# Substitutions in a minibinder against very short patch repair endonuclease

The target was bacterial very short patch repair endonuclease.

Target sequence: MDIVSKKTRSKMMASVRSRNTKPEIMVRSLLHRLGYRFRLHRKDLPGNPDIVLSRYKKIIFVHGCFWHQHQGCSKSNRPDTRPEFWNKKLNENIERDKVIIRQLQDAGWTVHVIWECQTKKGEQRLLYVIKEIFSYNGDQGTDN

Starting binder sequence: QEEEEEEEEYYSPYAKDIIEMLKVATEDIKELKRRGRSSSSSKDYKFLLNMLDDVKDVNMPIIRRLIRELKEAL

Co-folded model of the target and the binder:
């Protein structure tokens, strides 16, 4: 049995969420190199979004494919053993994501999700994903 | 990184879920070892591995131990 102090455990538990994950660092590094300005982990917004670009009214979440159940992804799988427990937990994650995204949209944000697997197929592939976020949407705040 | 004021209940839903999932995964690994190999065991192995791999960035000894035990049962 692993015994840790309450304070140490709380720090570990706070770090369990997808804050400063390797995929997240990759995405924000590319955003920075592309010249975009953003804030990280805004606590005043629903879901403490990973990346907030206020100038564009855009939010980018960088989601782990298992935890957030990326549809069609091999990491988004379900077990035969104890399915009532596992399906409930994963479905709760999916529903929590839906609520958070809806709240942000209702507040006027455009919400984008970049999945973990999209960050693992090479930098050029990730650049295409990032550029797609800004090239079509018609967000015209860039002149400010 | 400093999140001391928010590390309890505000971040607790994810942290509590992770801890609960690790407790259940411990029991599911034991069940897989008892059952032995089957097509259902292969599906469960892949699921548990994906789950543990997703949370492995948390430096908890139990996660590394569970990954080892799961791979040994394969």
């Amino acid at each position: 049995m692993d015994i840790v102090s309450k304070k140490t455990r709380s720090k570990m538990m706070a770090s369990v969420r997808s804050r400063n994950t390797k995929p997240e660092i990759m995405v924000r590094s590319l955003l920075h190199r592309l010249g975009y300005r953003f804030r990280l982990h805004r606590k005043d917004l629903p879901g403490n979004p990973d990346i907030v670009l206020s100038r564009y009214k855009k939010i980018i979440f960088v989601h782990g494919c298992f935890w957030h159940q990326h549809q069609g992804c091999s990491k988004s799988n379900r077990p035969d053993t104890r399915p009532e427990f596992w399906n409930k937990k994963l479905n709760e994650n999916i529903e929590r994501d839906k609520v958070i995204i809806r709240q942000l949209q209702d507040a006027g944000w455009t919400v984008h999700v970049i999945w973990e697997c999209q960050t693992k197929k090479g930098e050029q592939r990730l650049l295409y994903v990032i550029k797609e976020i800004f090239s079509y949407n018609g967000d015209q705040g860039t002149d400010n | 990184q400093e999140e001391e004021e928010e590390e309890e209940e505000y971040y607790s839903p994810y942290a509590k879920d992770i801890i609960e999932m690790l407790k259940v995964a411990t029991e599911d690994i034991k069940e897989l070892k008892r059952r032995g190999r089957s097509s259902s065991s292969s599906k469960d192995y892949k699921f548990l591995l994906n789950m543990l791999d997703d949370v492995k960035d948390v430096n908890m000894p139990i996660i590394r131990r569970l990954i080892r035990e799961l791979k040994e049962a394969l």

All structures and effects on binding here were computational predictions, and none was measured.

## Design 1: K16M+V24Y

K16M+V24Y likely made the binder looser than the starting baseline. Both positions lay in binder helix 2, where residue 16 had no lasting contact in either form. V24 had nestled against target R82, F85 and W86, whereas tyrosine reached only R82 and F85, and the binder moved. The larger ring may have fitted poorly there.

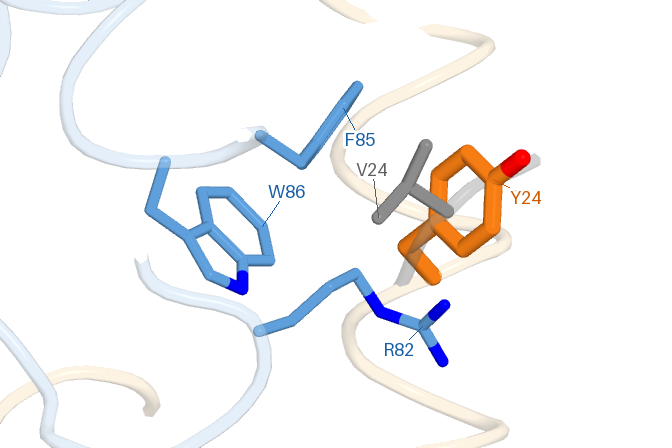
V24Y beside target R82, F85 and W86, with the old side chain gray, the new one orange and target residues blue. These views use one predicted model apiece and draw its polar contacts as dashes; only those that persist from model to model count as bonds in the text.

## Design 2: Y11R+M51F

Relative to the baseline, Y11R+M51F strengthened the predicted association. Position 11 in helix 1 held no regular contact before or after. In helix 3, F51 met target F66 and W86 as methionine had, while the binder repositioned and its M21 reached target K89. A rigid ring plausibly suited those aromatic neighbors, although neither substitution was tested alone. Both entered the baseline.

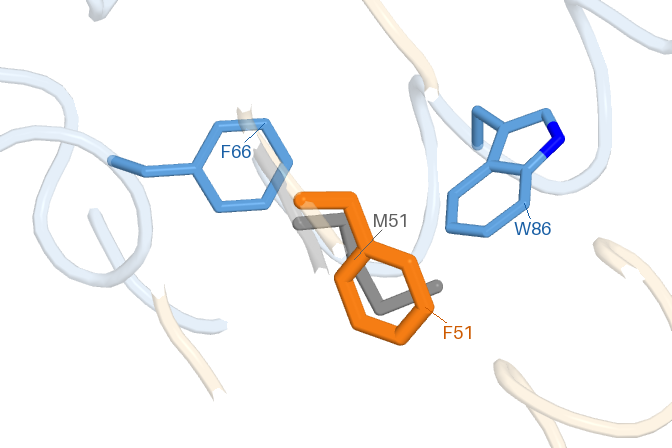
M51F with target F66 and W86.

## Design 3: E8R+E9A+Y14E+V58I

My read on E8R+E9A+Y14E+V58I was a probable gain in predicted affinity. R8 and A9 in helix 1 made no persistent contacts. In helix 2, Y14 had touched only target W67; glutamate kept that contact, added target V16 and R17, and formed a salt bridge with R17. In the binder's loop, V58 had grazed target S15, but isoleucine settled against V16 and R17.

The binder shifted, and the firmer hold on this target loop may explain the gain, though no substitution could be credited individually. All four were carried forward.

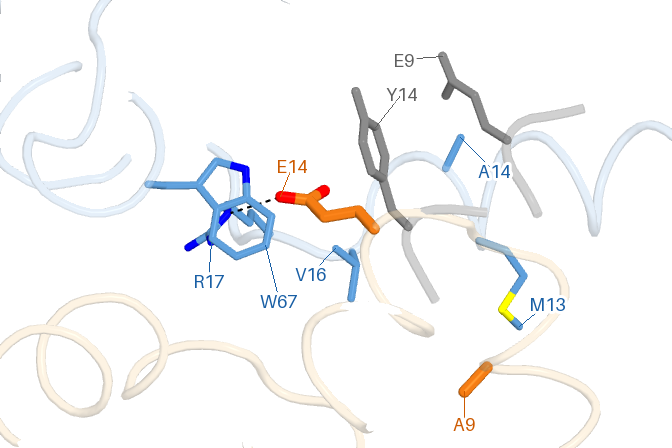
Y14E and E9A near target V16, R17 and W67, with the old binder overlaid on the new pose.

## Design 4: D17Y+S40H+N50Y+F51V

The computed effect of D17Y+S40H+N50Y+F51V on binding was unfavorable. In helix 2, Y17 traded a salt bridge with target K89 for packing and hydrogen bonds around K89 and N93. In helix 3, H40 made no regular contact, and Y50 lost asparagine's hydrogen bond to target N77. V51 still touched target F66 and W86, but probably filled the space less well.

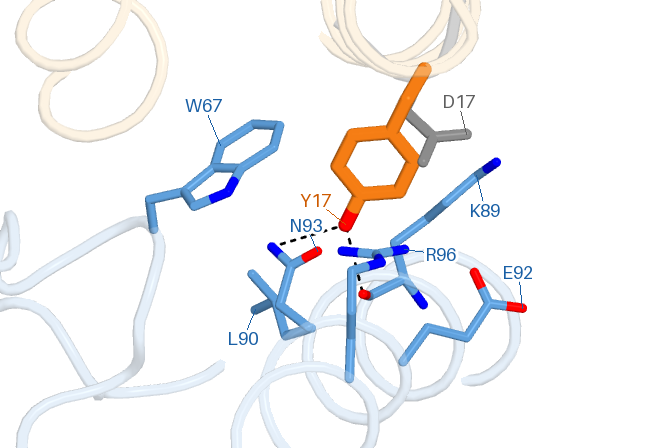
D17Y among target W67, K89, E92 and N93.

## Design 5: E20Y+M21V+L48F+F51Y

Judged against the baseline, E20Y+M21V+L48F+F51Y reduced predicted binding. In helix 2, Y20 gave up the salt bridge to target K89, and the shorter V21 lost target W67 and F85. In helix 3, F48 added target T81, but Y51 lost target W86. Thinner coverage of the target's aromatic patch was a plausible cause.

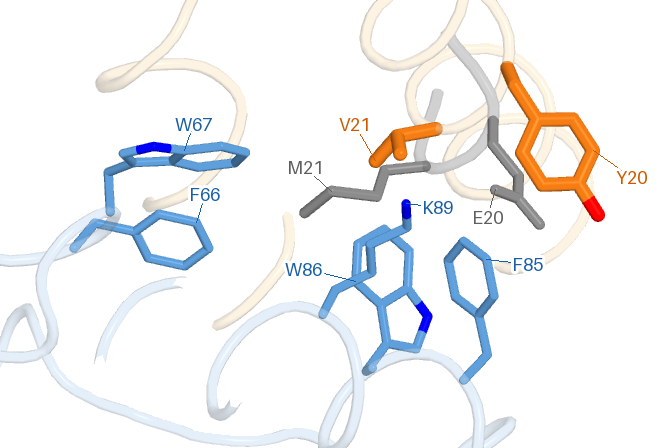
M21V and E20Y facing target W67, F85, W86 and K89.

## Design 6: E14Q+F47Y

E14Q+F47Y likely loosened binding relative to the baseline. Neutral Q14 kept target W67 but lost V16 and the R17 salt bridge. F47 in helix 3 had lain among target F66, N77, R78, P79, W86 and L90. Tyrosine retained only the N77–P79 loop as the binder moved, suggesting that its hydroxyl was poorly accommodated in the hydrophobic part of the site.

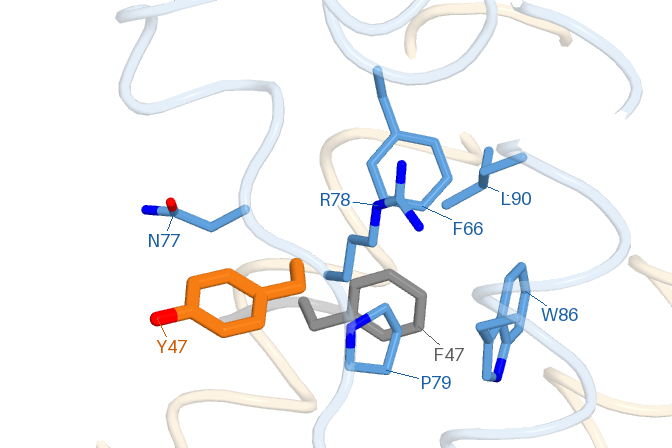
F47Y amid target F66, N77, R78, P79, W86 and L90.

## Design 7: N50F+D57N

N50F+D57N did not appreciably alter the predicted association, and the baseline stayed. F50 kept target F66 and exchanged hydrogen bonds to target S74 and N77 for contact with K75. In the binder's loop, N57 made a backbone hydrogen bond to target S18, which aspartate had only brushed. The gains and losses may have balanced.

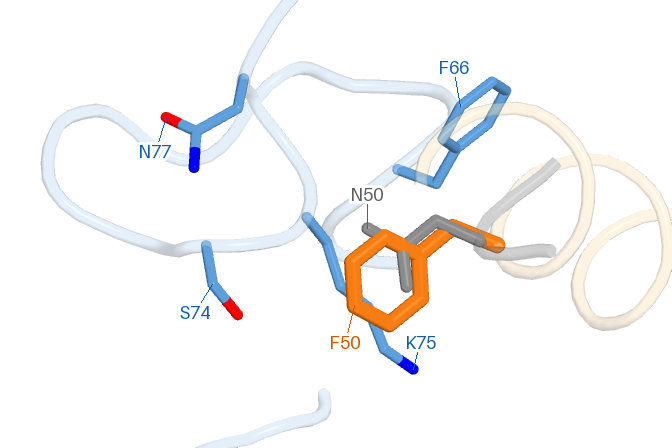
N50F beside target F66, S74, K75 and N77.

## Design 8: A25H+N50D

I read A25H+N50D as a probable large loss in predicted affinity. H25 in helix 2 still touched target W86, while D50 lost the hydrogen bonds to target S74 and N77. The binder shifted, breaking its E14 salt bridge to target R17. Since design 7 had tolerated losing those hydrogen bonds, crowding at position 25 or the new charge at 50 seemed likelier causes.

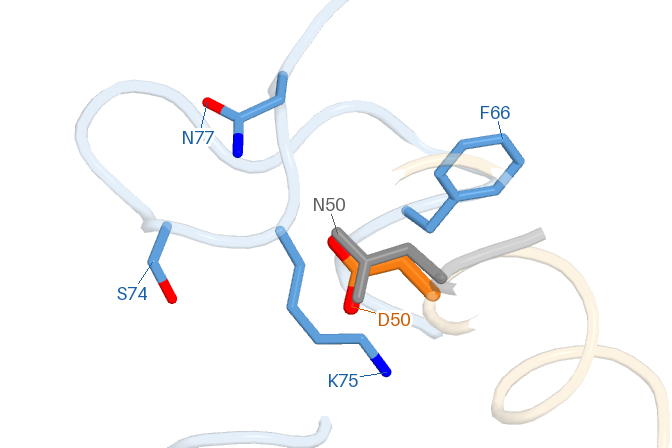
N50D next to target F66, S74, K75 and N77.

## Design 9: D44E+F47M

The modelled effect of D44E+F47M on binding was unfavorable. D44 in helix 3 had hydrogen-bonded to the backbone of target D80 and T81 and to the T81 side chain. The longer glutamate merely touched T81. M47, like tyrosine earlier, lost target F66, W86 and L90, and the binder moved. Both sites appeared sensitive to side-chain shape.

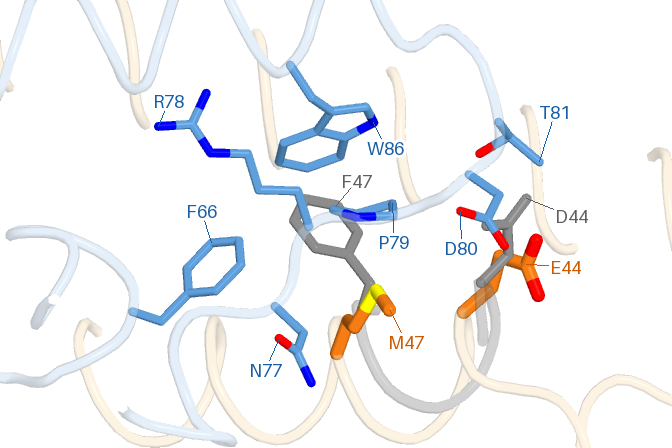
F47M and D44E with target F66, W86 and the loop from N77 to T81.

## Design 10: F47Y+I58A

Against the baseline, the predicted effect of F47Y+I58A was a reduction in binding. Y47 again lost target F66, W86 and L90, and the small A58 only skimmed the target V16 and R17 that isoleucine had covered. Either loss of packing could have contributed.

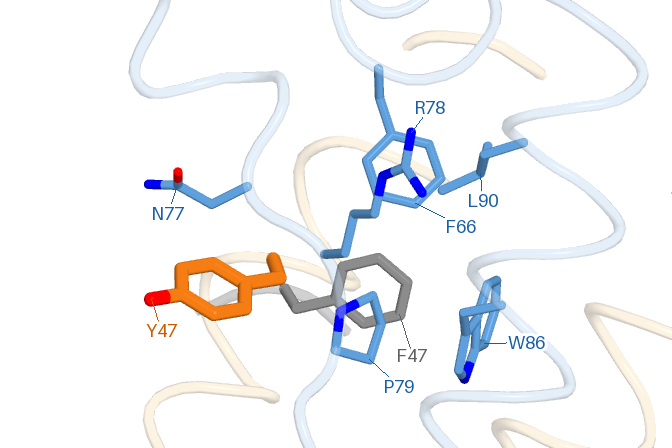
F47Y surrounded by target F66, N77, R78, P79, W86 and L90.

## Design 11: R11E+E14Y

R11E+E14Y likely made a looser binder than the baseline. Position 11 remained without a stable partner. Y14 touched target V16 and W67 but could not replace glutamate's salt bridge to R17. Binder D54 and I58 also lost target R17, suggesting that E14 helped position that arginine.

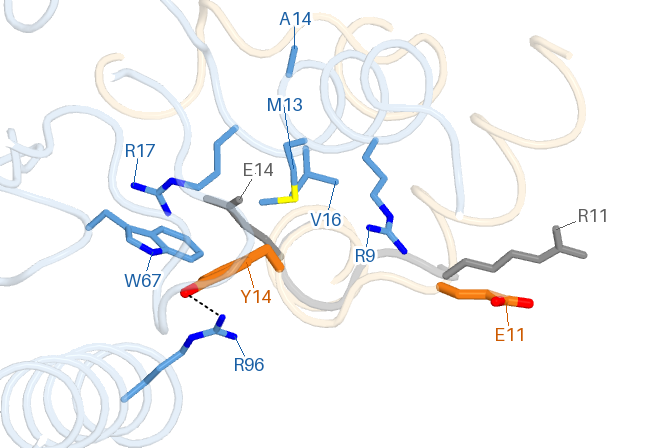
E14Y and R11E near target R9, V16, R17 and W67.

## Design 12: R11E+E14Y+L48Y+I58V

R11E+E14Y+L48Y+I58V weakened the modelled association relative to the baseline. E11 again had no partner, and Y48 met target W86 as leucine had. Y14 touched target R17 and W67, but the salt bridges from binder positions 14 and 54 to R17 were gone. The shorter V58 lost its contacts as the binder shifted, again pointing to a weaker hold on that target loop.

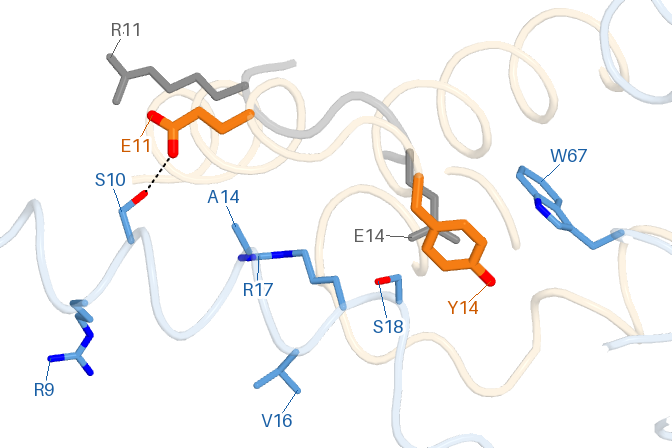
E14Y and R11E with target R9, V16, R17 and W67.

## Design 13: S40K+N59K

My read on S40K+N59K was probably no real difference in predicted affinity. K40 in helix 3 lost serine's faint contact with target D80, and K59 in the loop only brushed target S18. Both positions seemed peripheral, and neither substitution was kept.

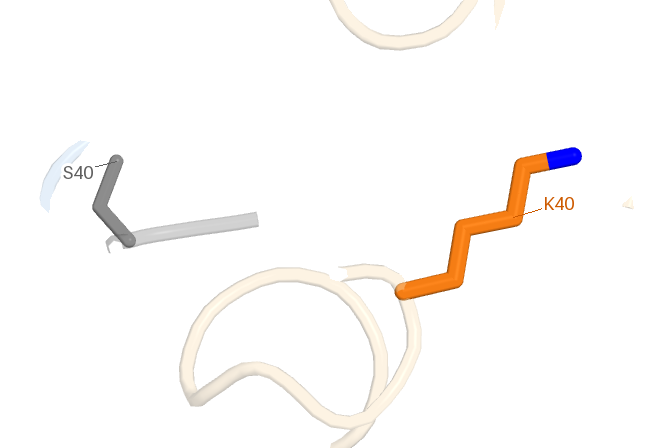
S40K with the old binder overlaid on the new pose and no target residue near enough to draw.

## Design 14: R11H+D57G

The computed effect of R11H+D57G on binding was null, leaving the baseline unchanged. H11, like arginine, had no regular contact, and G57 made a backbone hydrogen bond to target S18. Neither original side chain appeared essential.

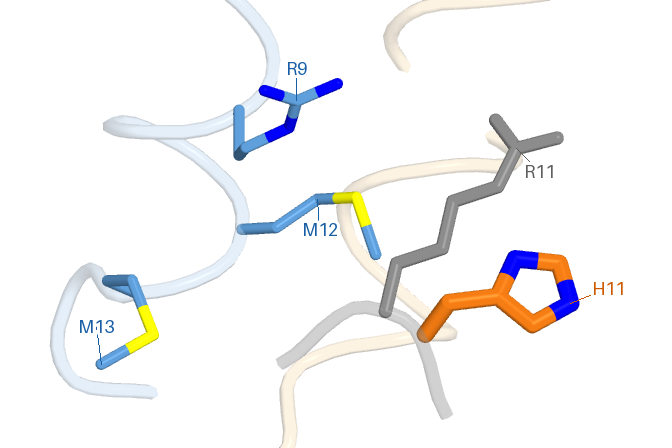
R11H near target R9, M12 and M13.

## Design 15: R8A+V24G+R35K+F51M

Compared with the baseline, R8A+V24G+R35K+F51M reduced predicted binding. A8 grazed target M13, and K35 in helix 2 lost arginine's hydrogen bond to target T81. G24 made a backbone hydrogen bond to target R82 but gave up valine's packing against R82, F85 and W86. M51 kept target F66 and W86. Lost hydrophobic packing seemed the likelier cause, since the T81 bond had also vanished in the neutral designs 7 and 13.

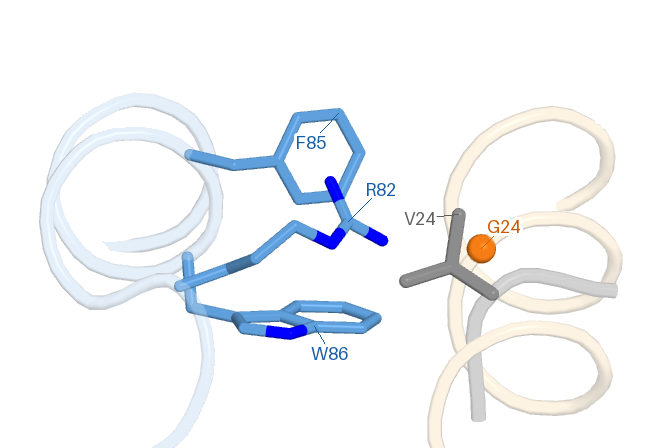
V24G opposite target R82, F85 and W86.

## Design 16: L32A+K43A

L32A+K43A likely made the binder much looser than the baseline. L32 in helix 2 had only skimmed target T81, whereas K43 in helix 3 had lain against target D80 and formed a salt bridge with it. Neither alanine held a contact, and the binder moved. The missing charge pair was a plausible cause, although L32 may also have supported the binder's fold.

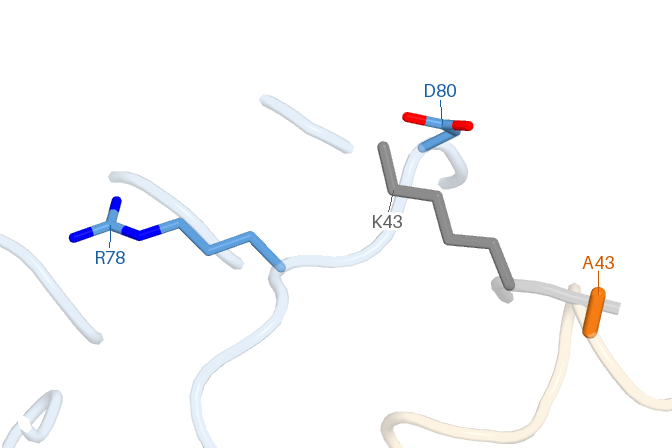
K43A near target R78 and D80.

## Design 17: K43L+D44A

Relative to the baseline, K43L+D44A greatly weakened the predicted association. Leucine lost the salt bridge to target D80, and A44 kept only target P79, without aspartate's hydrogen bonds. The shifted binder formed new bonds to target D80 through its S39 and S40, but these apparently did not compensate.

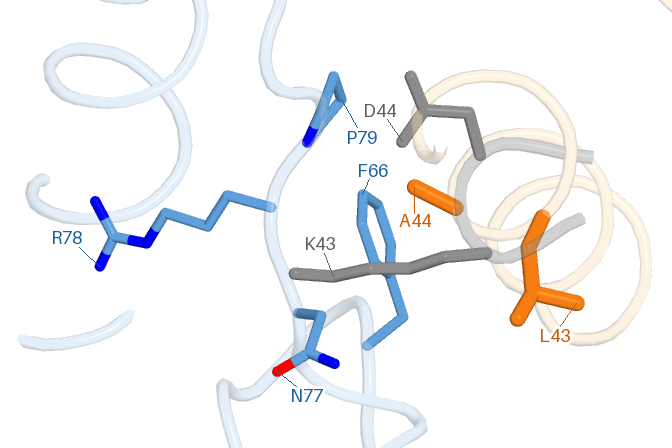
D44A and K43L by target N77, R78 and P79, with the old binder overlaid on the new pose.

## Design 18: E14D+K43R+L48E+I58V

I read E14D+K43R+L48E+I58V as a probable large loss in predicted affinity. The binder moved, and the shorter D14 paired with target R96 instead of R17. R43 failed to hold target D80, polar E48 lost target W86, and V58 lost target V16. Keeping the charges at 14 and 43 did not preserve their pairings here, perhaps because reach and geometry also mattered.

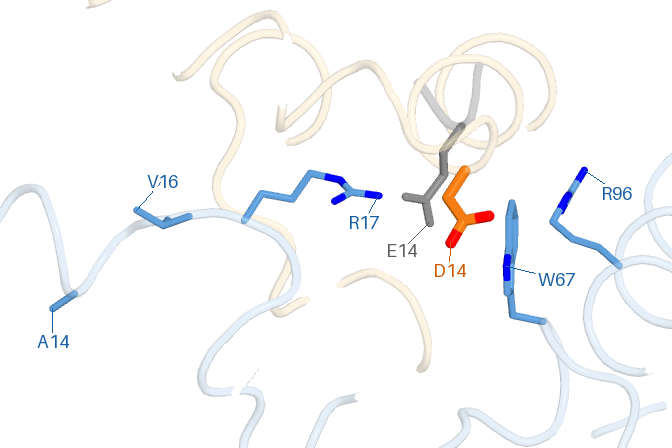
E14D among target V16, R17, W67 and R96.

## Design 19: D17A+V24A+F51M+D57G

The modelled effect of D17A+V24A+F51M+D57G on binding was unfavorable. A17 touched target W67 but lost the salt bridge to target K89. A24 kept target F85 and W86 while replacing its packing against R82 with a backbone hydrogen bond. M51 retained its partners, and G57 had none. Since D57G had been tolerated in design 14, the other substitutions were the likelier causes.

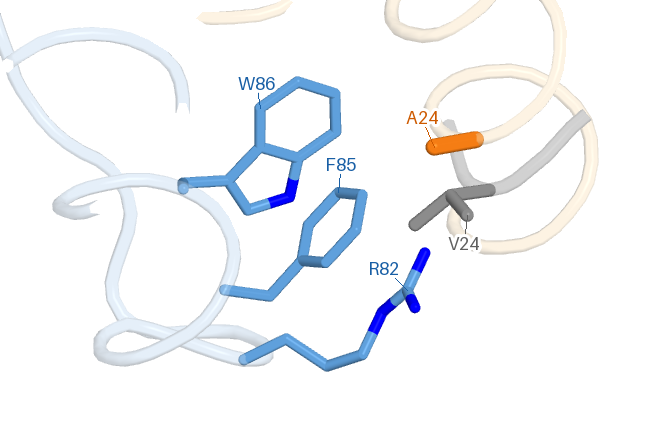
V24A beside target R82, F85 and W86.

## The final binder

The best overall was design 3, carrying E8R+E9A+Y11R+Y14E+M51F+V58I. It was predicted to bind far better than the start, with a confidently modelled interface.

Final binder sequence: QEEEEEERAYRSPEAKDIIEMLKVATEDIKELKRRGRSSSSSKDYKFLLNFLDDVKDINMPIIRRLIRELKEAL

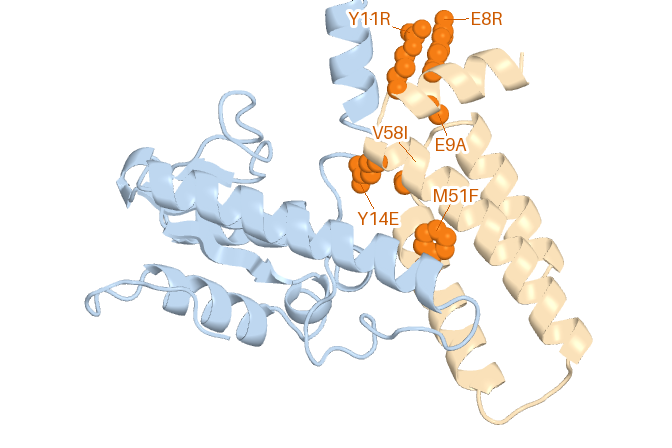
The final complex, with the target pale blue, the binder pale orange and side chains that differ from the start as orange spheres.

## What the target wanted from a binder

Because substitutions always came in groups, preferences at individual positions remained inferences. The predictions favored close hydrophobic packing over target F66, W67, F85 and W86, supplied by binder M21, V24, F47 and F51, with A25 and L48 alongside. Phenylalanine suited 47 and 51, and valine fared better at 24 than the larger or smaller residues tried.

Around that patch, they favored specific polar partners. Binder K43 and D44 held the target loop at D80 and T81, and every design replacing K43 fared far worse. Binder E14 and D54 paired with target R17, with the bulky hydrophobic I58 covering V16 and R17. Acidic binder residues at 17 and 20 met target K89, while D28, never varied, paired with target R82.

Binder positions 11, 40, 57 and 59 tolerated some changes, as did 50 with phenylalanine. The predictions argued against adding a hydroxyl at 47 or 51, shrinking 21 or 58, combining histidine at 25 with aspartate at 50, and altering the charge or reach of 14, 43 or 44.